# Nanobody designs against a histidine phosphatase family protein

The target was a histidine phosphatase family protein from a Megaviridae environmental sample.

Target sequence: MKIYILRHEDRTMDGTFFSPLTQSGLDNSIKLIEILTTHKIDTIYSSPFIRTLQTVLPYAKSRKLKINVEHCLSEIQHPHLIPVKSYQIDLPQYIAEQFNYNPNYTSYLNPVNHTYPEDEKCVAARVKCFISKLVKEMTDKDNNILIVTHQIVCNCLLKIATKKSSSINIEYSYNYPKGGLTKIFDTDEWIFEPINWKFIMQ

Starting nanobody, numbered sequentially along the chain rather than by an antibody scheme: DVQLVESGGGVVQPGGSLRLSCVASGYISRFHLIGWYRQAPGKEREKVAHITSGGRTRYADSAKGRFTISRDESKNTVYLQMNSLRPEDTAAYYCRALDADELTFYWGQGTLVTVSS

Co-folded model of the target and the binder:
Amino acid sequence: MKIYILRHEDRTMDGTFFSPLTQSGLDNSIKLIEILTTHKIDTIYSSPFIRTLQTVLPYAKSRKLKINVEHCLSEIQHPHLIPVKSYQIDLPQYIAEQFNYNPNYTSYLNPVNHTYPEDEKCVAARVKCFISKLVKEMTDKDNNILIVTHQIVCNCLLKIATKKSSSINIEYSYNYPKGGLTKIFDTDEWIFEPINWKFIMQ
Amino acid sequence: DVQLVESGGGVVQPGGSLRLSCVASGYISRFHLIGWYRQAPGKEREKVAHITSGGRTRYADSAKGRFTISRDESKNTVYLQMNSLRPEDTAAYYCRALDADELTFYWGQGTLVTVSS
Repeated sequence: MKIYILRHEDRTMDGTFFSPLTQSGLDNSIKLIEILTTHKIDTIYSSPFIRTLQTVLPYAKSRKLKINVEHCLSEIQHPHLIPVKSYQIDLPQYIAEQFNYNPNYTSYLNPVNHTYPEDEKCVAARVKCFISKLVKEMTDKDNNILIVTHQIVCNCLLKIATKKSSSINIEYSYNYPKGGLTKIFDTDEWIFEPINWKFIMQ
Repeated sequence: DVQLVESGGGVVQPGGSLRLSCVASGYISRFHLIGWYRQAPGKEREKVAHITSGGRTRYADSAKGRFTISRDESKNTVYLQMNSLRPEDTAAYYCRALDADELTFYWGQGTLVTVSS
């Protein structure tokens, strides 16, 4: 088992549930096809947010992979970014199909059970629960797993992989770039291996 | 607090056999990836084998065909059966386990295996 994490590409400034990728973000999402193909991604988990689905959709379609929508991977549910109703938004089936949803996947976190408002500890807890589930289910499978999410969740996952316990200011702890791909687990080791960060940050 | 206690090390002649045991404090079902590692004098620690909670096993090339890892839930124990031992198998052997709830690896204290003619 190998685990990769991907922060969504460039998005519009509003940052809400429906905040889509910019044109630059869309162009970069197509470029991700080559990189993700090189790493032989077999299974995709994504945040339910439009920008994360848009980021991985070109790759998912190129490989005929369905996207497992996982609410544990959502952006922080705080009123300044996410109005109360947005954490309960389920896409209608005809819209979800356009994002290549896996209809046979049941999210570990039911969206009605989201803590609202969240602080960073709430986010870290749901992310840890999801990763615990993956490890329990997937450890000896030869699957390459991609997790597509937001900066704060990527940073939670990096704290797990690097064994750093500091909870203060999780969102900015790693300067995680938009469109950044990182390997965080390989067979039986937690690792921190940036794949494309140097090419983004040029 | 998690403790892993290895036992079954000792001195054997080449071609001999040993069975190492790793007993977990608490419930071994808590651990989803349990493995054996070894460190010879002056060398880096290396993987020998691992077993998952589902019973799937993986071996290093140096261990394939000679060593067998197994898991006994009723005894809260993971075993490493080592057959056809060679002088190059001389090392301290360590049990390592992944706690899937805490996402933390735990190490045992080690048990010494000496293979000498």

Every structure and binding effect I describe here was predicted by computation, not measured.

## 1. L103F

Let's begin in the binder's CDR3, with L103F. The leucine lay against the target's I131, V135, I160 and W190, and its backbone made a hydrogen bond to W190.

In comparison to the parent, here the starting nanobody, this design showed a loss of predicted affinity. It could not be placed reliably on the target, so I can only infer that a rigid ring fitted this hydrophobic patch less well. We kept the leucine.

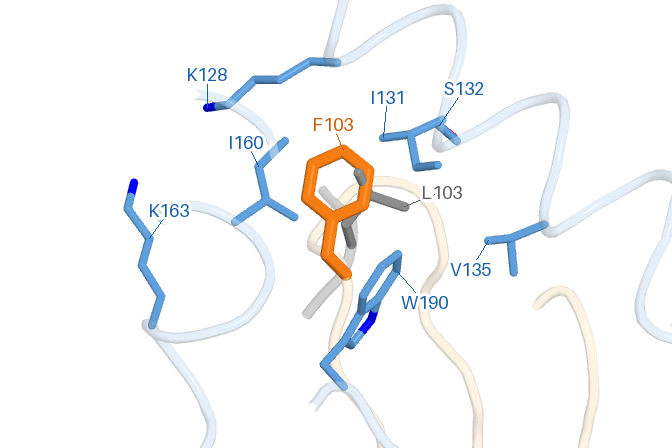
L103F is shown near the target's I131, V135, I160 and W190, with the old side chain gray, the new one orange and target residues blue. These views use one predicted model apiece and draw its polar contacts as dashes; the text counts only contacts that most of the models share.

## 2. H32F

Over in CDR1, the mutation H32F replaced a histidine that rested against the target's K136.

It left the binder's predicted hold tighter than the parent's. The phenylalanine settled against the target's V135 and T139 instead. Both offer methyl groups, which probably suited a nonpolar ring better than a polar imidazole. This design became the parent.

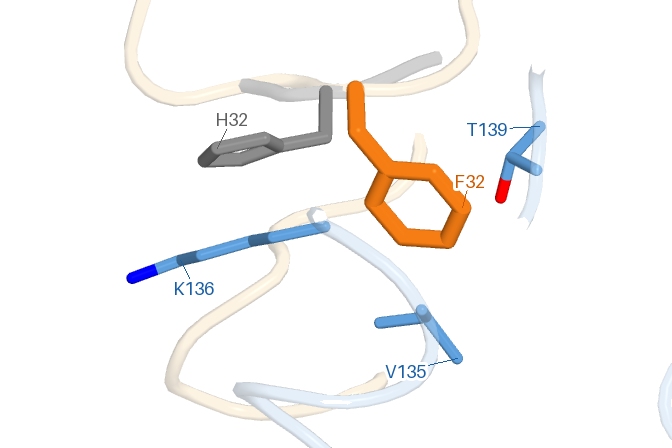
H32F is shown with the target's V135, K136 and T139.

## 3. R96Y

Now consider R96Y, in CDR3. The binder's arginine formed salt bridges with D188 and E189 in a target loop, and hydrogen-bonded to the backbone of D188.

With tyrosine present, the modelled hold loosened greatly, and no dependable binding arrangement emerged. A tyrosine can donate a hydrogen bond, but it brings no positive charge, and that was probably what this acidic loop needed. R96 stayed.

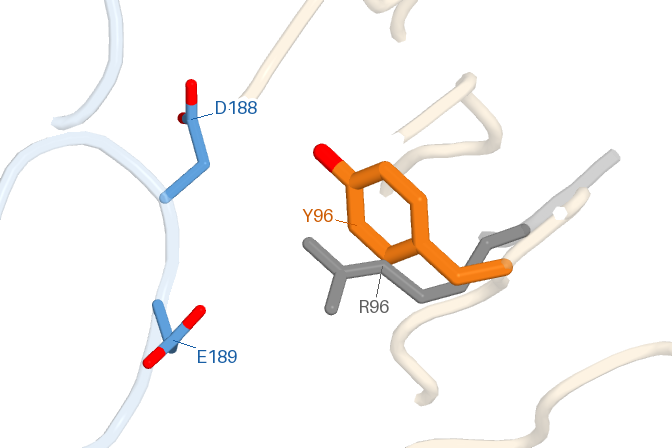
R96Y is shown with the target's D188 and E189.

## 4. L103V

L103V shortened the binder's leucine, which in this parent touched the target's I131, I160 and W190 and kept its backbone hydrogen bond to W190.

The variant was predicted to perform far worse than the parent, and its position on the target was uncertain. Valine is hydrophobic too, but it branches close to the backbone and may not have reached the surface that leucine covered. The parent stood.

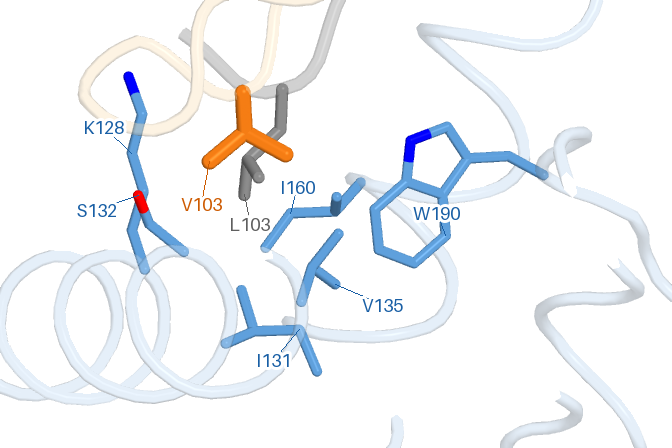
L103V is shown with the target's I131, V135, I160 and W190.

## 5. L33I and G54E

Here two binder mutations arrived together, L33I in CDR1 and G54E in CDR2. L33 leaned on the target's D188, while the backbone of G54 hydrogen-bonded to the target's D140.

With both introduced, predicted affinity fell sharply, and the model gave no trustworthy placement. Glutamate might have been repelled by D140 or strained a turn that needed glycine, and isoleucine might have fitted poorly beside D188. We couldn't separate those possibilities, and neither mutation went forward.

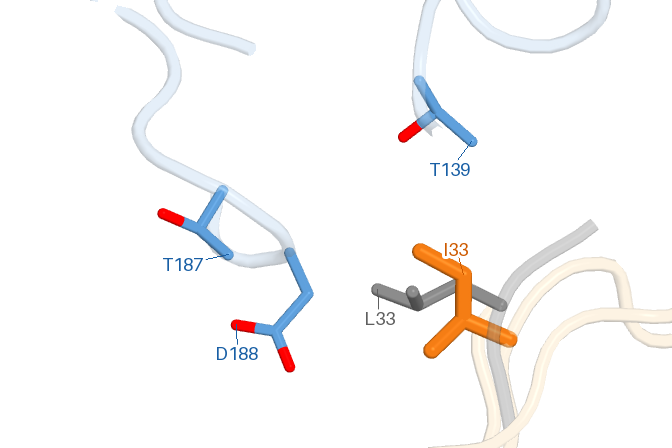
L33I is shown with the target's T139, T187 and D188.

## 6. F32I

F32I exchanged the binder's aromatic ring, which lay against the target's V135 and T139, for a branched aliphatic side chain.

Compared with the parent, this binder lost predicted affinity. Isoleucine touched V135 and K136 but not T139. Notice what happened in CDR3: L103 gained contact with the target's S132, while A100 lost its packing against K136 and D101 lost its salt bridge to that same lysine. The new shape may have disturbed its neighbors as well as covering the helix differently. We kept F32.

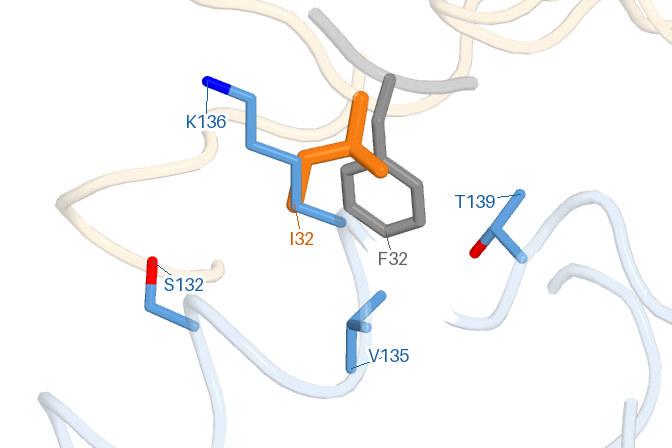
F32I is shown with the target's S132, V135, K136 and T139.

## 7. F32M

F32M put a flexible methionine in place of that same binder ring on the target's V135 and T139.

The mutation left the computed hold looser than the parent's. Yet methionine touched the same target residues, so the contacts alone did not explain the result. My guess is that a flat, rigid ring covered them better, with less freedom to lose on binding. Phenylalanine remained.

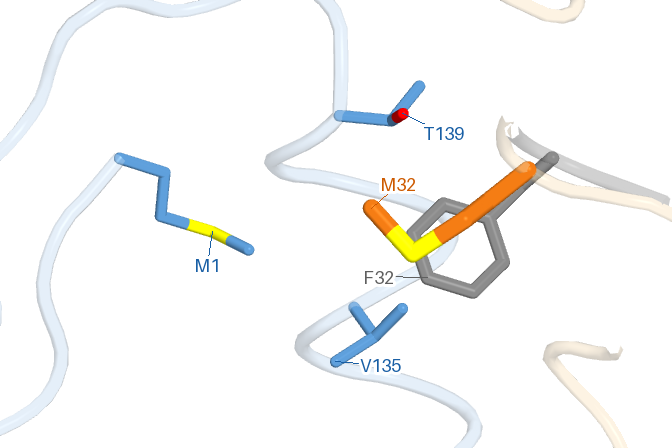
F32M is shown with the target's M1, V135 and T139.

## 8. F105L

Further along CDR3, F105L replaced a binder phenylalanine that sat against the target's W190.

Once leucine was present, the predicted hold loosened a great deal, and the complex could not be modelled with confidence. A plausible reading is that the tryptophan favored a broad aromatic partner, and a smaller hydrophobic group was not enough. The mutation was dropped.

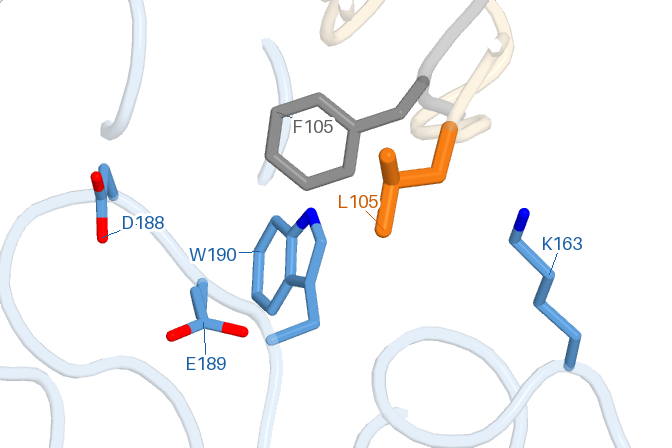
F105L is shown with the target's D188, E189 and W190.

## 9. F105Y

F105Y added a hydroxyl to the binder's ring beside the target's W190.

Against the target, this variant was predicted to perform far better than the parent. Tyrosine kept the contact with W190, added one with K164, and hydrogen-bonded to E189 and to the backbone of W190. It apparently preserved the aromatic packing while satisfying polar groups next door. This design, carrying H32F and F105Y, became the parent.

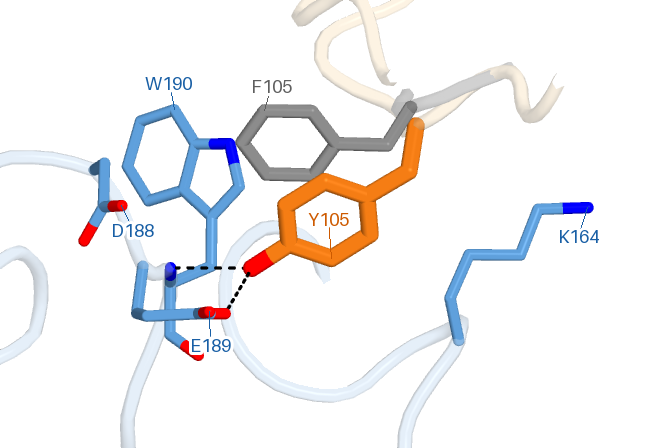
F105Y is shown with the target's K164, E189 and W190.

## 10. F32R

F32R brought a positive charge into CDR1. In this parent, the binder's F32 touched the target's F185 as well as V135 and T139.

With arginine introduced, computed affinity dropped steeply, and no reliable complex was obtained. Burying a charge on that largely nonpolar surface would be costly, and the target's nearby K136 may have repelled it. F32 was retained.

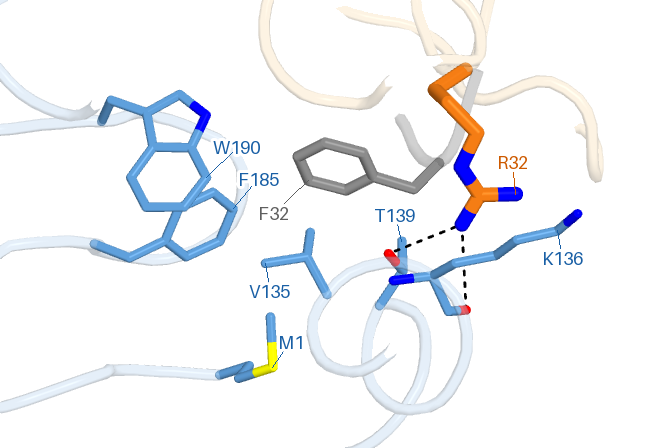
F32R is shown with the target's V135, K136, T139 and F185.

## 11. L103A

L103A trimmed the binder's leucine to a methyl group, where it had been nestled against the target's I131, I160 and W190.

Relative to the parent, this design showed a large loss of predicted affinity, with no clear placement on the target. Alanine probably left the patch unfilled. Taken with valine and phenylalanine, that suggested a need for leucine's particular size and shape, and we kept it.

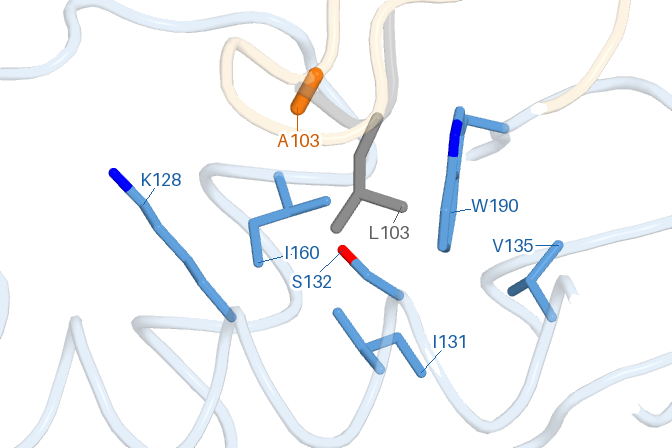
L103A is shown with the target's I131, I160 and W190.

## 12. R58N and E102S

This design paired R58N in CDR2 with E102S in CDR3. The binder's R58 touched and hydrogen-bonded to the target's T187. Its E102 formed a salt bridge with the target's K128 and a backbone hydrogen bond to K163.

Together, the mutations left the predicted hold tighter than the parent's. N58 only grazed T187, and S102 just brushed K128 and K164. Elsewhere, the binder's H50 gained contact with T187 and L103 recovered its backbone hydrogen bond to W190, while R56 lost a hydrogen bond to the backbone of the target's D140.

Why would giving up polar contacts help? The contacts did not settle that, though smaller side chains may have let neighboring residues seat better. Neither mutation could take the credit alone, and both went into the new parent.

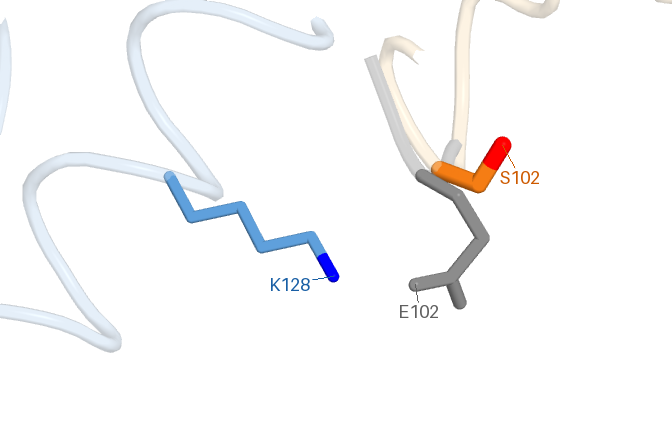
E102S is shown with the target's K128.

## 13. F32H and L103I

Here F32H restored the binder's original histidine, and L103I moved the branch in its CDR3 side chain. F32 had touched the target's V135, T139 and F185. L103 had touched I131, I160 and W190, with a backbone hydrogen bond to W190.

With both present, the modelled hold loosened markedly. H32 contacted K136 and T139 and hydrogen-bonded to T139, but left V135 and F185. I103 contacted S132, I160, K164 and W190, giving up I131 and the backbone bond. The binder's Y105 gained a hydrogen bond to the backbone of D188.

The new bonds apparently did not make up for the altered hydrophobic packing. Histidine had already trailed phenylalanine in an earlier background, but isoleucine was not tested alone, so its share was unknown. The parent stood.

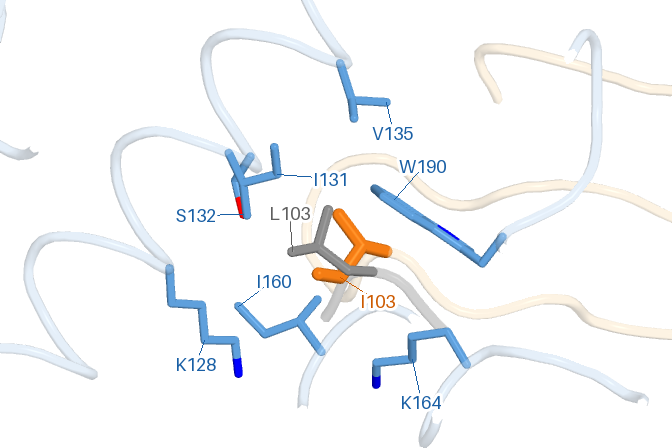
L103I is shown with the target's I131, S132, I160, K164 and W190.

## 14. Y105E

Y105E swapped a ring for a carboxylate. The binder's tyrosine touched the target's K164 and W190, and hydrogen-bonded to E189 and the W190 backbone.

This variant was predicted to perform worse than the parent. Glutamate found no lasting partner on the target. The binder's F32 picked up contact with W190, but R96 lost its salt bridges to D188 and E189. Removing the ring and adding negative charge beside an acidic loop probably both hurt. We kept Y105.

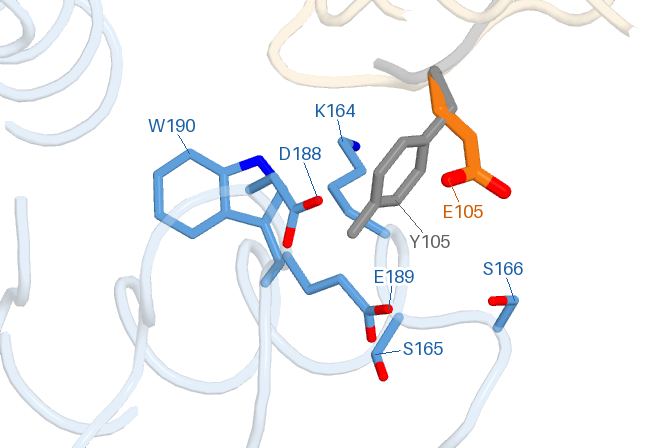
Y105E is shown with the target's K164, D188, E189 and W190.

## 15. R96N

R96N substituted a short, neutral amide for the binder arginine that paired with the target's D188 and E189 and hydrogen-bonded to the D188 backbone.

With asparagine introduced, predicted affinity fell a long way. N96 made no persistent contact with the target. The binder's Y37 lost its hydrogen bond to D188, H50 shifted from T187 to D188, and L33 gained contact with F185. As with tyrosine, the missing charge was the likely cause, and the arginine may also have organized its neighbors. R96 stayed.

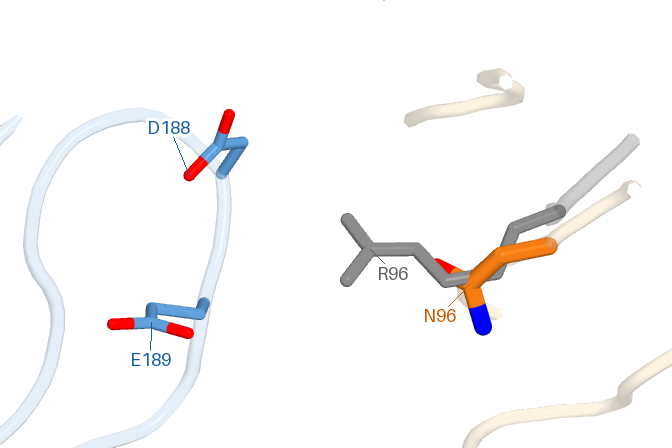
R96N is shown with the target's D188 and E189.

## What the predictions favored

The best design overall was design 12, carrying H32F, R58N, E102S and F105Y. It was predicted to bind far better than the starting nanobody, and its interface was modelled with confidence.

Final sequence: DVQLVESGGGVVQPGGSLRLSCVASGYISRFFLIGWYRQAPGKEREKVAHITSGGRTNYADSAKGRFTISRDESKNTVYLQMNSLRPEDTAAYYCRALDADSLTYYWGQGTLVTVSS

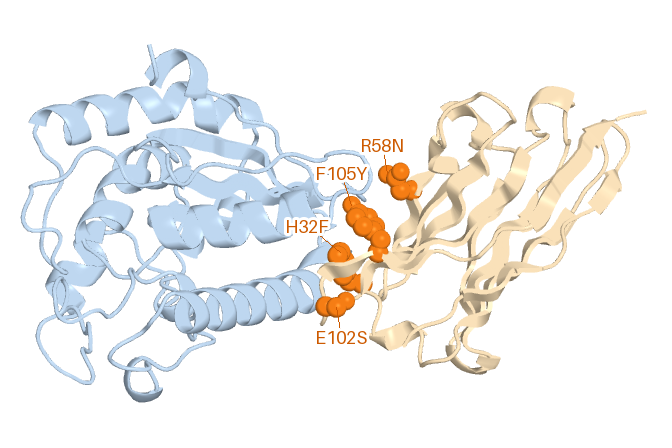
The whole final complex is shown with the target pale blue, the binder pale orange and the side chains that differ from the start as orange spheres.

So what did this target want? The predictions favored well-fitted nonpolar groups on its hydrophobic surface: phenylalanine at binder position 32, against the target's V135, T139 and F185, and leucine at 103, against I131, I160 and W190. At 105 they favored tyrosine, with a ring for W190 and a hydroxyl for the polar groups nearby.

For the target's acidic D188 and E189, they favored arginine at binder position 96. The framework's Y37 and K47 also engaged D188, and D101 paired with the target's K136, although those binder residues were never varied. Small polar residues at 58 and 102 were favored as a pair.

The predictions argued against polar, charged or aliphatic replacements at 32, smaller or bulkier residues at 103, losing the ring at 105, removing the charge at 96, and combining L33I with G54E.